The target was the DUF3224 domain-containing protein.

Target sequence: MLGDLIGEEQGRITVQRVLPSEHGLPPSVETTFQASGTLLGVTISDMGTYVGTLRPDGTLYGTGTGVIMSPDGAFASWQGTGVGTLGEGGTVSWRGSIVYLSDSPAFAGLRGVAGAFEWETDQSGKASGKLWAWR

Starting nanobody sequence: EVQLVESGGGLVQPGRSLTLSCAASGFTSSIGVVTWYRQAPGKQRELVAYIKNGQIDYADSVKGRFTISRDNAKNSIYLQMNSLRPEDTALYYCAASQGNNEYLVLAPDYWGQGTQVTVSS

Co-folded model of the target and the binder:
Amino acid sequence: MLGDLIGEEQGRITVQRVLPSEHGLPPSVETTFQASGTLLGVTISDMGTYVGTLRPDGTLYGTGTGVIMSPDGAFASWQGTGVGTLGEGGTVSWRGSIVYLSDSPAFAGLRGVAGAFEWETDQSGKASGKLWAWR
Amino acid sequence: EVQLVESGGGLVQPGRSLTLSCAASGFTSSIGVVTWYRQAPGKQRELVAYIKNGQIDYADSVKGRFTISRDNAKNSIYLQMNSLRPEDTALYYCAASQGNNEYLVLAPDYWGQGTQVTVSS
Repeated sequence: MLGDLIGEEQGRITVQRVLPSEHGLPPSVETTFQASGTLLGVTISDMGTYVGTLRPDGTLYGTGTGVIMSPDGAFASWQGTGVGTLGEGGTVSWRGSIVYLSDSPAFAGLRGVAGAFEWETDQSGKASGKLWAWR
Repeated sequence: EVQLVESGGGLVQPGRSLTLSCAASGFTSSIGVVTWYRQAPGKQRELVAYIKNGQIDYADSVKGRFTISRDNAKNSIYLQMNSLRPEDTALYYCAASQGNNEYLVLAPDYWGQGTQVTVSS
């Protein structure tokens, strides 16, 4: 079952690109973002890149990676996978799973944790996210 | 009110050509993405071709046979369909969006009502 809310972020899309379609349509869209917020009560910055690919049912399948840092130099990396729902103006509502890798003591609470995330992007390029520990 | 109106569909024999047109009106800013989709009976709608900021691409099944173009002066979008095959039979939709979000290629904001293309002997 889903447990506690352990993270929140606000940020912006910094780059998007339609990836070249070598064997036909639909193309994939690569998105890079920068965000800040908290994770396990620690102030963080988060930078990531993910690729969304349209599925036959009209939803997006997405995979991504990123890095998280605290001002004190604590570090984590993440990998995530999710499903995106496209909205008006190219907005996307993402739901998915995320896992972290860190040997920083500040992020010891991520050890063995599967995360569930919500990630929302709007028409202006603003993004926001929430992260729950799935226990 | 934004409108996209397709025309030029019809019944044609295999191997022949057809040009679809799409008249766009009511947009309050520049059209950033134009797309053609098609839907055959009993199948999911599929993306056929798009233009975004000069970038053009096509579904593999139509590449080399179909050409998408637009005429900004006439606010019109075209799909030239050559060497038509029975499997090209479908309802063809013009779609378009304002703005430059890259996902607008995949999920256009505005859609026409469609024009039927039937390719048979």

All structures and effects below were computed rather than measured, with each outcome resting on how a predictive model rated the interface.

## Variant 1: V105I

V105I, in the nanobody's CDR3 (numbered sequentially along each chain), was predicted to boost binding greatly. The starting design could not be placed reliably on the target, whereas this variant settled with I105 against target P27. Isoleucine is one carbon longer than valine, and that reach probably let it meet the nonpolar proline ring. The mutation was carried forward.

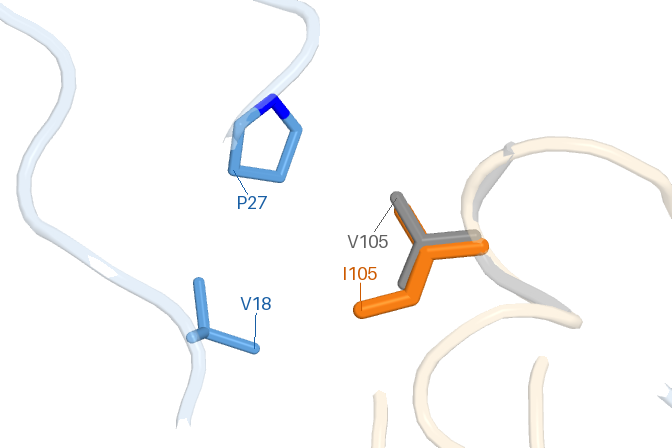
V105I beside target V18 and P27, with the old side chain in gray, the new in orange and target residues in blue. These views use one predicted model apiece and draw its polar contacts as dashes; the text counts only contacts that most of the models share.

## Variant 2: L104A/L106F

The CDR3 pair L104A/L106F was computed to be highly unfavorable and was dropped. In the best design so far, L104 lay against target G89 and G90, and L106 against target P26, P27 and L54. The variant had no dependable binding mode. Alanine may have left the glycines uncovered, or phenylalanine may have fitted poorly.

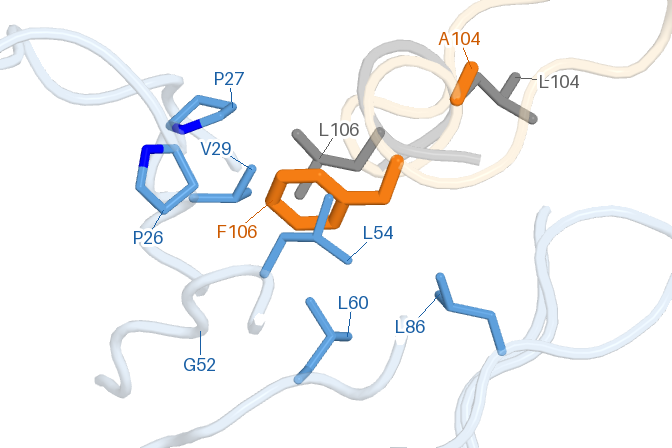
L104A/L106F with target P26, P27, V29, G52, L54, L60 and L86.

## Variant 3: Y58I/Y110L

Y58I/Y110L, spanning CDR2 and CDR3, was predicted to bind far worse and was discarded. Y58 had only grazed target L25, and Y110 target E88, yet without these tyrosines the model found no convincing complex. Such light contacts did not explain the loss.

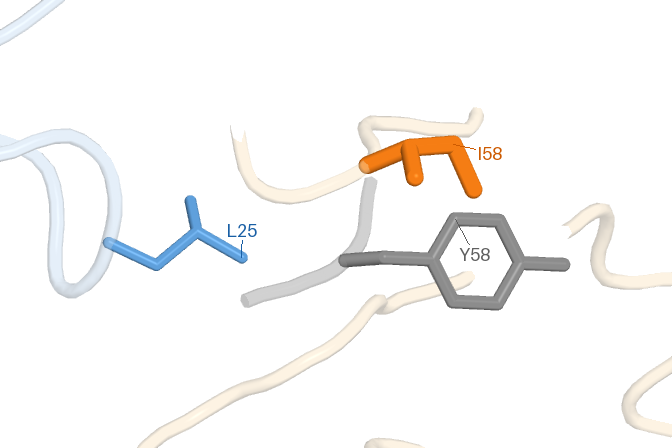
Y58I near target L25.

## Variant 4: Y50W/D109L

Y50W/D109L was predicted to destabilize the complex severely and was not kept. In CDR2, Y50 had rested on target L25, while D109 in CDR3 lay against target E88 and hydrogen-bonded to the backbone of target G89. The variant's placement was uncertain. A leucine side chain cannot make that bond, and tryptophan may have been too bulky.

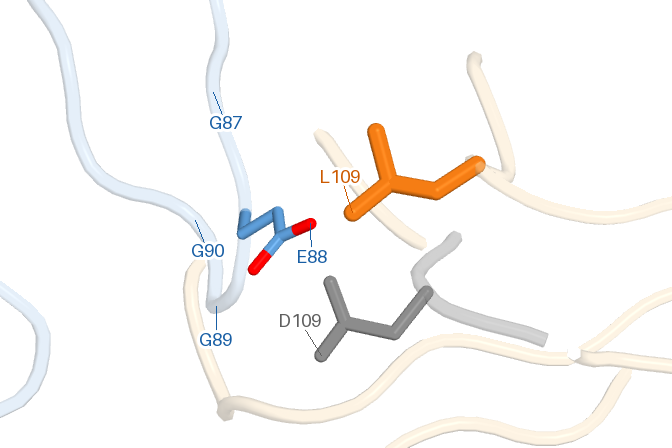
D109L with target G87, E88, G89 and G90.

## Variant 5: K52V/E102P

K52V/E102P was predicted to bind far better and became the best design so far. Neither residue at CDR2 position 52 touched the target consistently. In CDR3, P102 kept the glutamate's contacts with target Q16, V18 and V29 but lost its backbone hydrogen bond to Q16. Binder Y50 also gained contact with target P27. Proline may have stiffened the loop and spared two target valines a nearby charge, though neither mutation was tested alone.

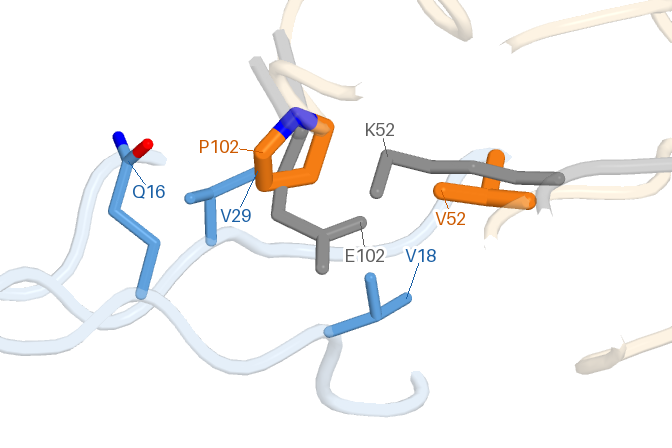
K52V/E102P with target Q16, V18 and V29.

## Variant 6: D57H

In CDR2, D57H was predicted to diminish binding sharply, so aspartate stayed. D57 had brushed target L25, while histidine made no lasting contact. Binder L106 gained target L54, but framework residue L47 lost target L25 and P26, and binder Y50 also lost L25. The aspartate may have helped seat its neighbors on this target loop.

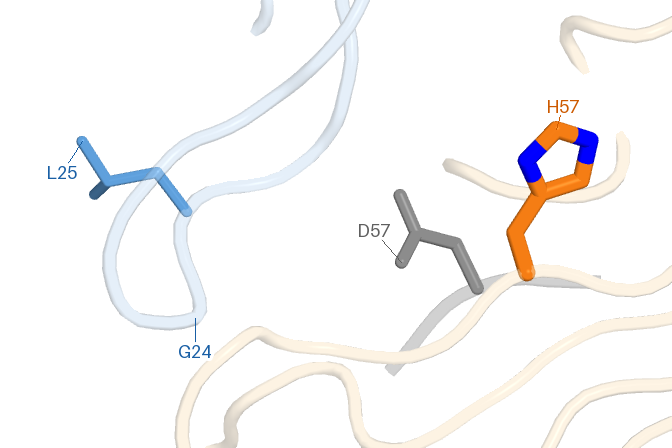
D57H near target G24 and L25.

## Variant 7: A107L/D109E

A107L/D109E, both in CDR3, was computed to be unfavorable and was set aside. L107 extended alanine's contact with target L86 to G87, while binder Q55 reached target V18 and binder L106 reached target L54 and L86. However, E109 lost the aspartate's contact with target E88 and its hydrogen bond to target G89. That loss may have outweighed the added packing.

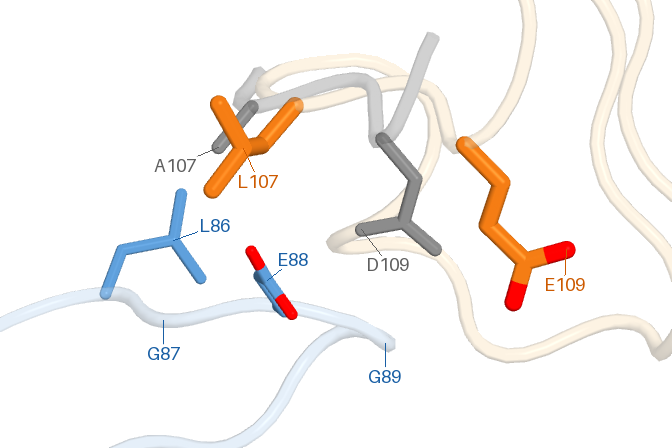
A107L/D109E with target L86, G87, E88 and G89.

## Variant 8: Y50L

On its own, Y50L was predicted to be very harmful, and tyrosine was retained. The aromatic ring had packed against target L25 and P27, whereas leucine only skimmed target V18 and P27. Being hydrophobic was apparently not enough, and a flat ring probably bridged this surface better.

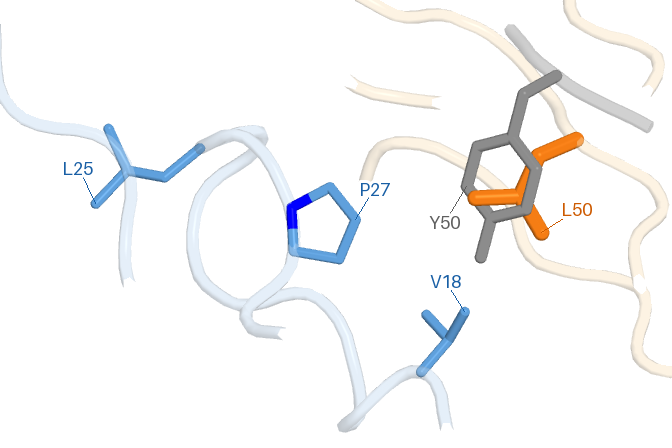
Y50L with target V18, L25 and P27.

## Variant 9: Y103F/L106K

With Y103F/L106K in CDR3, the nanobody was predicted to bind far worse, and neither mutation was kept. Y103 had nestled among target V29, L60, L86, G90 and V92, and L106 against target P26 and P27. No reliable arrangement remained. A charged lysine on nonpolar prolines was a plausible cause, but losing the tyrosine hydroxyl could also have mattered.

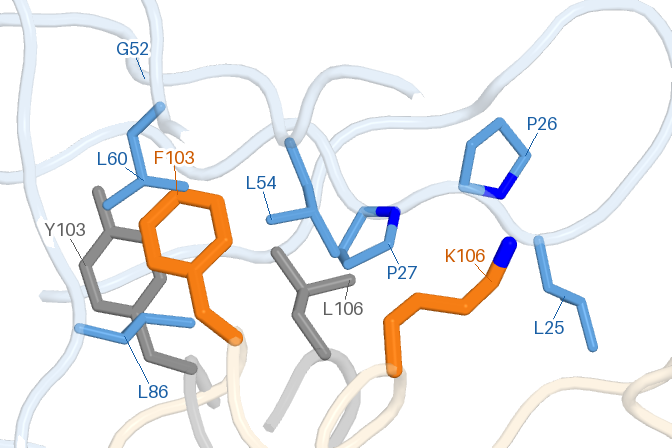
Y103F/L106K with target L25, P26, P27, G52, L54, L60 and L86.

## Variant 10: Y50F/A107K

Y50F/A107K was predicted to be harmless but offered no clear gain, so the best design so far stood. F50 preserved the contacts with target L25 and P27 and added V18, while K107 reached target G87 as well as L86. Binder Q55 and L106 gained target V18 and L54, respectively. Alongside Y50L, this suggested that the ring at position 50 mattered more than its hydroxyl, although the paired mutations could have offset each other.

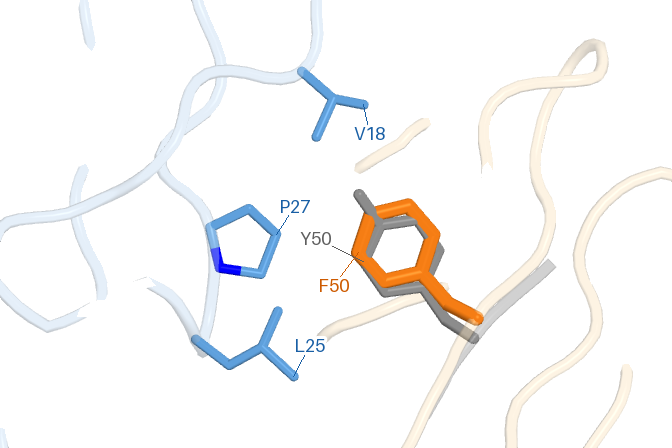
Y50F with target V18, L25 and P27.

## Variant 11: N101Q

The CDR3 mutation N101Q was predicted to diminish binding and was dropped. Glutamine still touched target G90 but lost asparagine's hydrogen bond to its backbone. The extra methylene probably carried the amide out of position, and a new contact between binder L106 and target L54 did not compensate.

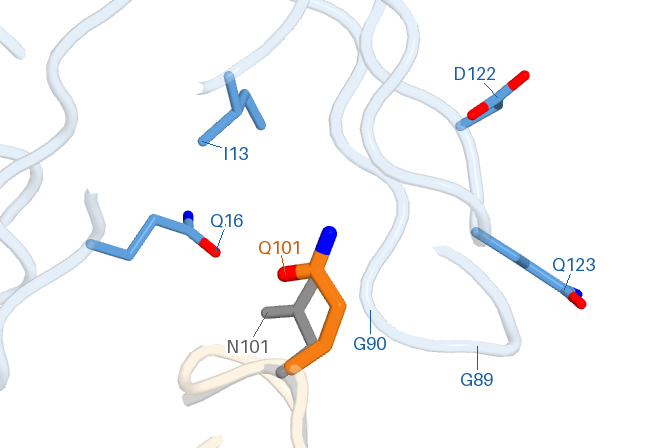
N101Q with target I13, Q16, G89, G90, D122 and Q123.

## Variant 12: Y58W/I105L

Y58W/I105L was computed to be strongly unfavorable and was discarded. W58 lost tyrosine's faint contact with target L25. I105 had spanned target V18 and P27, but leucine reached only V18, and binder Y50 also let go of P27. Isoleucine's branching may have suited this spot better, though tryptophan could have shared the blame.

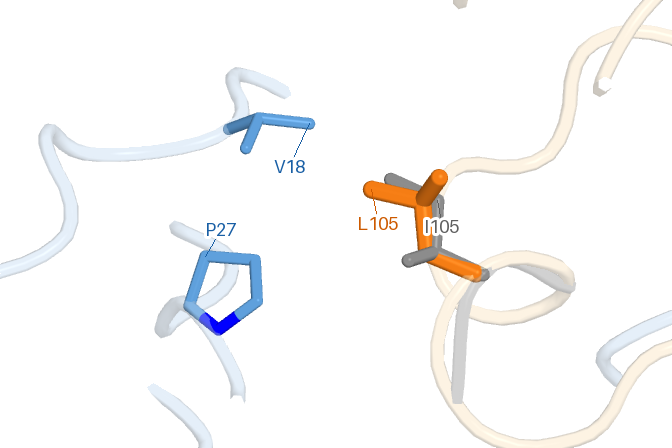
I105L beside target V18 and P27.

## Variant 13: V52K/A107Y

V52K/A107Y was predicted to stabilize the complex and became the best design so far. The restored K52 touched target V18, where valine had made no consistent contact, while binder P102 left V18. Y107 covered target G87 as well as L86, and binder L106 gained target L54. Leucine and lysine at 107 had reached the same residues in variants that did not improve, so reach alone was no explanation. The flat ring, the returning K52 or both may have helped.

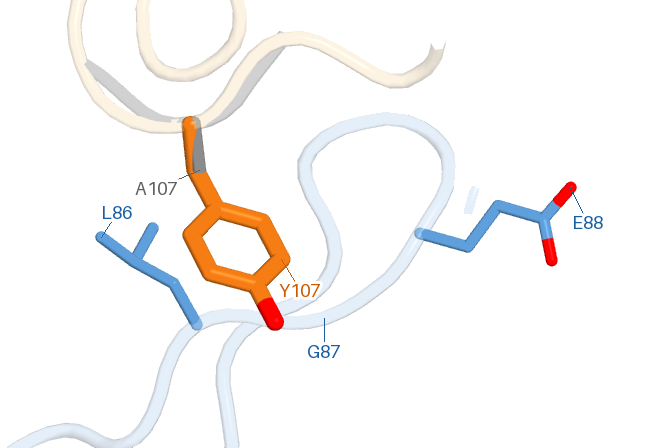
A107Y with target L86, G87 and E88.

## Variant 14: Y50R/Y103D

Y50R/Y103D was predicted to be severely harmful and went no further. Y50 had covered target L25 and P27, and Y103 target V29, L60, L86, G90 and V92. The variant could not be positioned with confidence, probably because charged groups, which are costly to remove from water, had replaced rings on largely nonpolar patches.

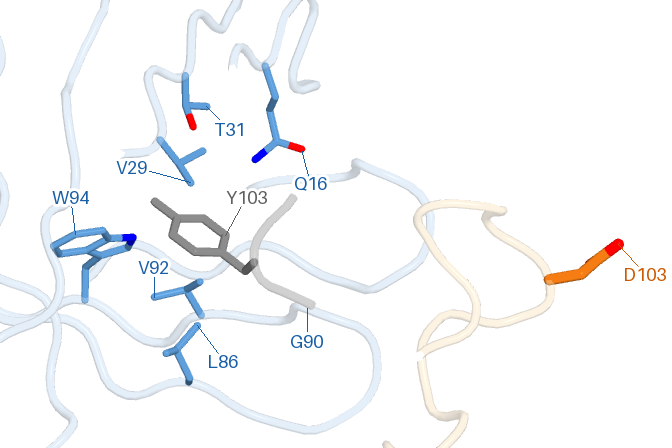
Y103D, laid onto the earlier design's pose, with target Q16, V29, T31, L86, G90, V92 and W94.

## Variant 15: L106F

Tested alone, L106F was predicted to bind far worse, so leucine stayed. Phenylalanine kept the contacts with target P26, P27 and L54 and added V29, L60 and L86, but binder I105 lost target P27. The larger ring may have displaced its neighbor, a reminder that more contacts need not mean a better fit. It may also have contributed to the result for L104A/L106F.

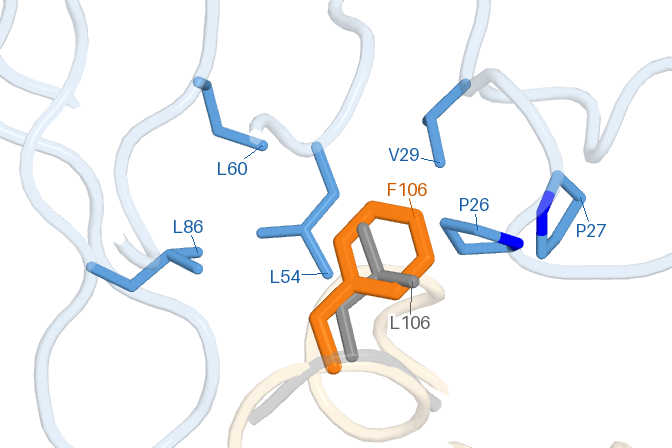
L106F with target P26, P27, V29, L54, L60 and L86.

## Variant 16: Y58L/N101R

Y58L/N101R was predicted to destabilize the complex greatly and was set aside. L58 lost the light touch on target L25. R101 gave up asparagine's packing and hydrogen bond at target G90, instead touching target Q123 and bonding to its backbone, and the nanobody shifted. The long arginine may have driven that shift, although every variant that replaced Y58 fared badly.

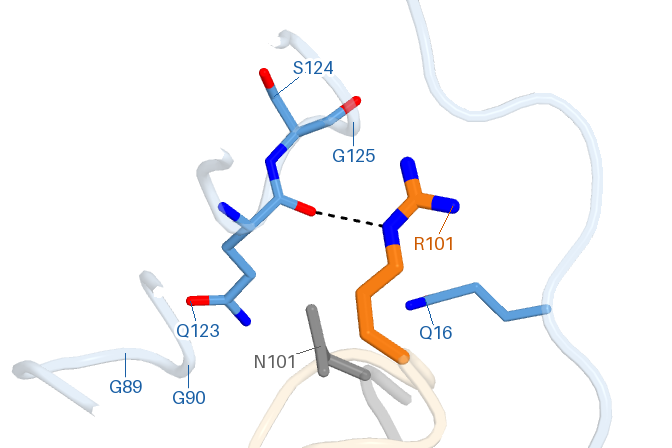
N101R with target Q16, G89, G90, Q123, S124 and G125.

## Variant 17: D109E

By itself, D109E was computed to be unfavorable and was not kept. D109 had hydrogen-bonded to the backbone of target G89, despite the nearby negative charge of target E88. Glutamate merely grazed G89, while binder L106 lost target P26. Binder D60 and Y107 gained target H23 and E88, respectively, without making up the difference. Since the charge was unchanged, the longer side chain and lost bond were the likely problem, as suspected for A107L/D109E.

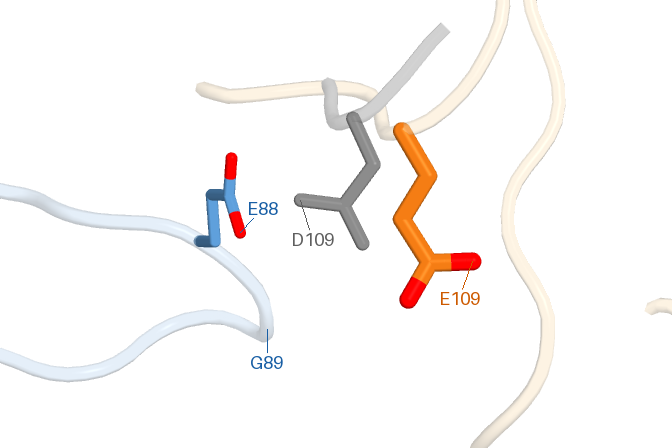
D109E near target E88 and G89.

## What the predictions favored

The best design overall was variant 13, which differed from the start by E102P/V105I/A107Y. It was predicted to bind far better than the start, with a confidently modelled interface.

Final sequence: EVQLVESGGGLVQPGRSLTLSCAASGFTSSIGVVTWYRQAPGKQRELVAYIKNGQIDYADSVKGRFTISRDNAKNSIYLQMNSLRPEDTALYYCAASQGNNPYLILYPDYWGQGTQVTVSS

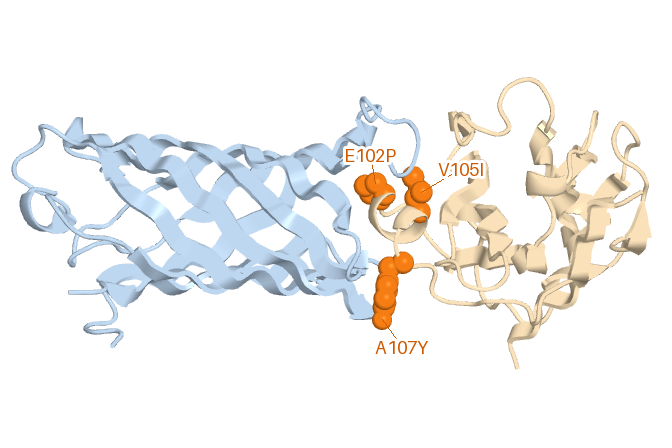
The final complex, with the target in pale blue, the binder in pale orange and the side chains changed by E102P/V105I/A107Y as orange spheres.

The predictions favored closely fitted, largely nonpolar contacts led by CDR3. Binder I105, the only gain traced to a single mutation, bridged target V18 and P27. Binder L106 fitted target P26, P27 and L54, and binder Y103 covered the patch around target V29, L60, L86 and V92. With support only from paired mutations, they also favored a rigid P102 on target Q16 and V29, L104 over target G89 and G90, and an aromatic Y107 on target L86 and G87.

Outside CDR3, they favored a six-membered aromatic ring at binder position 50, joining L47 and D57 around target L25, while binder K52 met target V18. Short polar side chains, binder N101 and D109, suited the backbone of target G90 and G89.

The predictions argued against lengthening those two side chains, or placing leucine at 50, histidine at 57 or phenylalanine at 106. Less directly, they discouraged replacing binder Y58 or putting charges at binder positions 50, 103 and 106.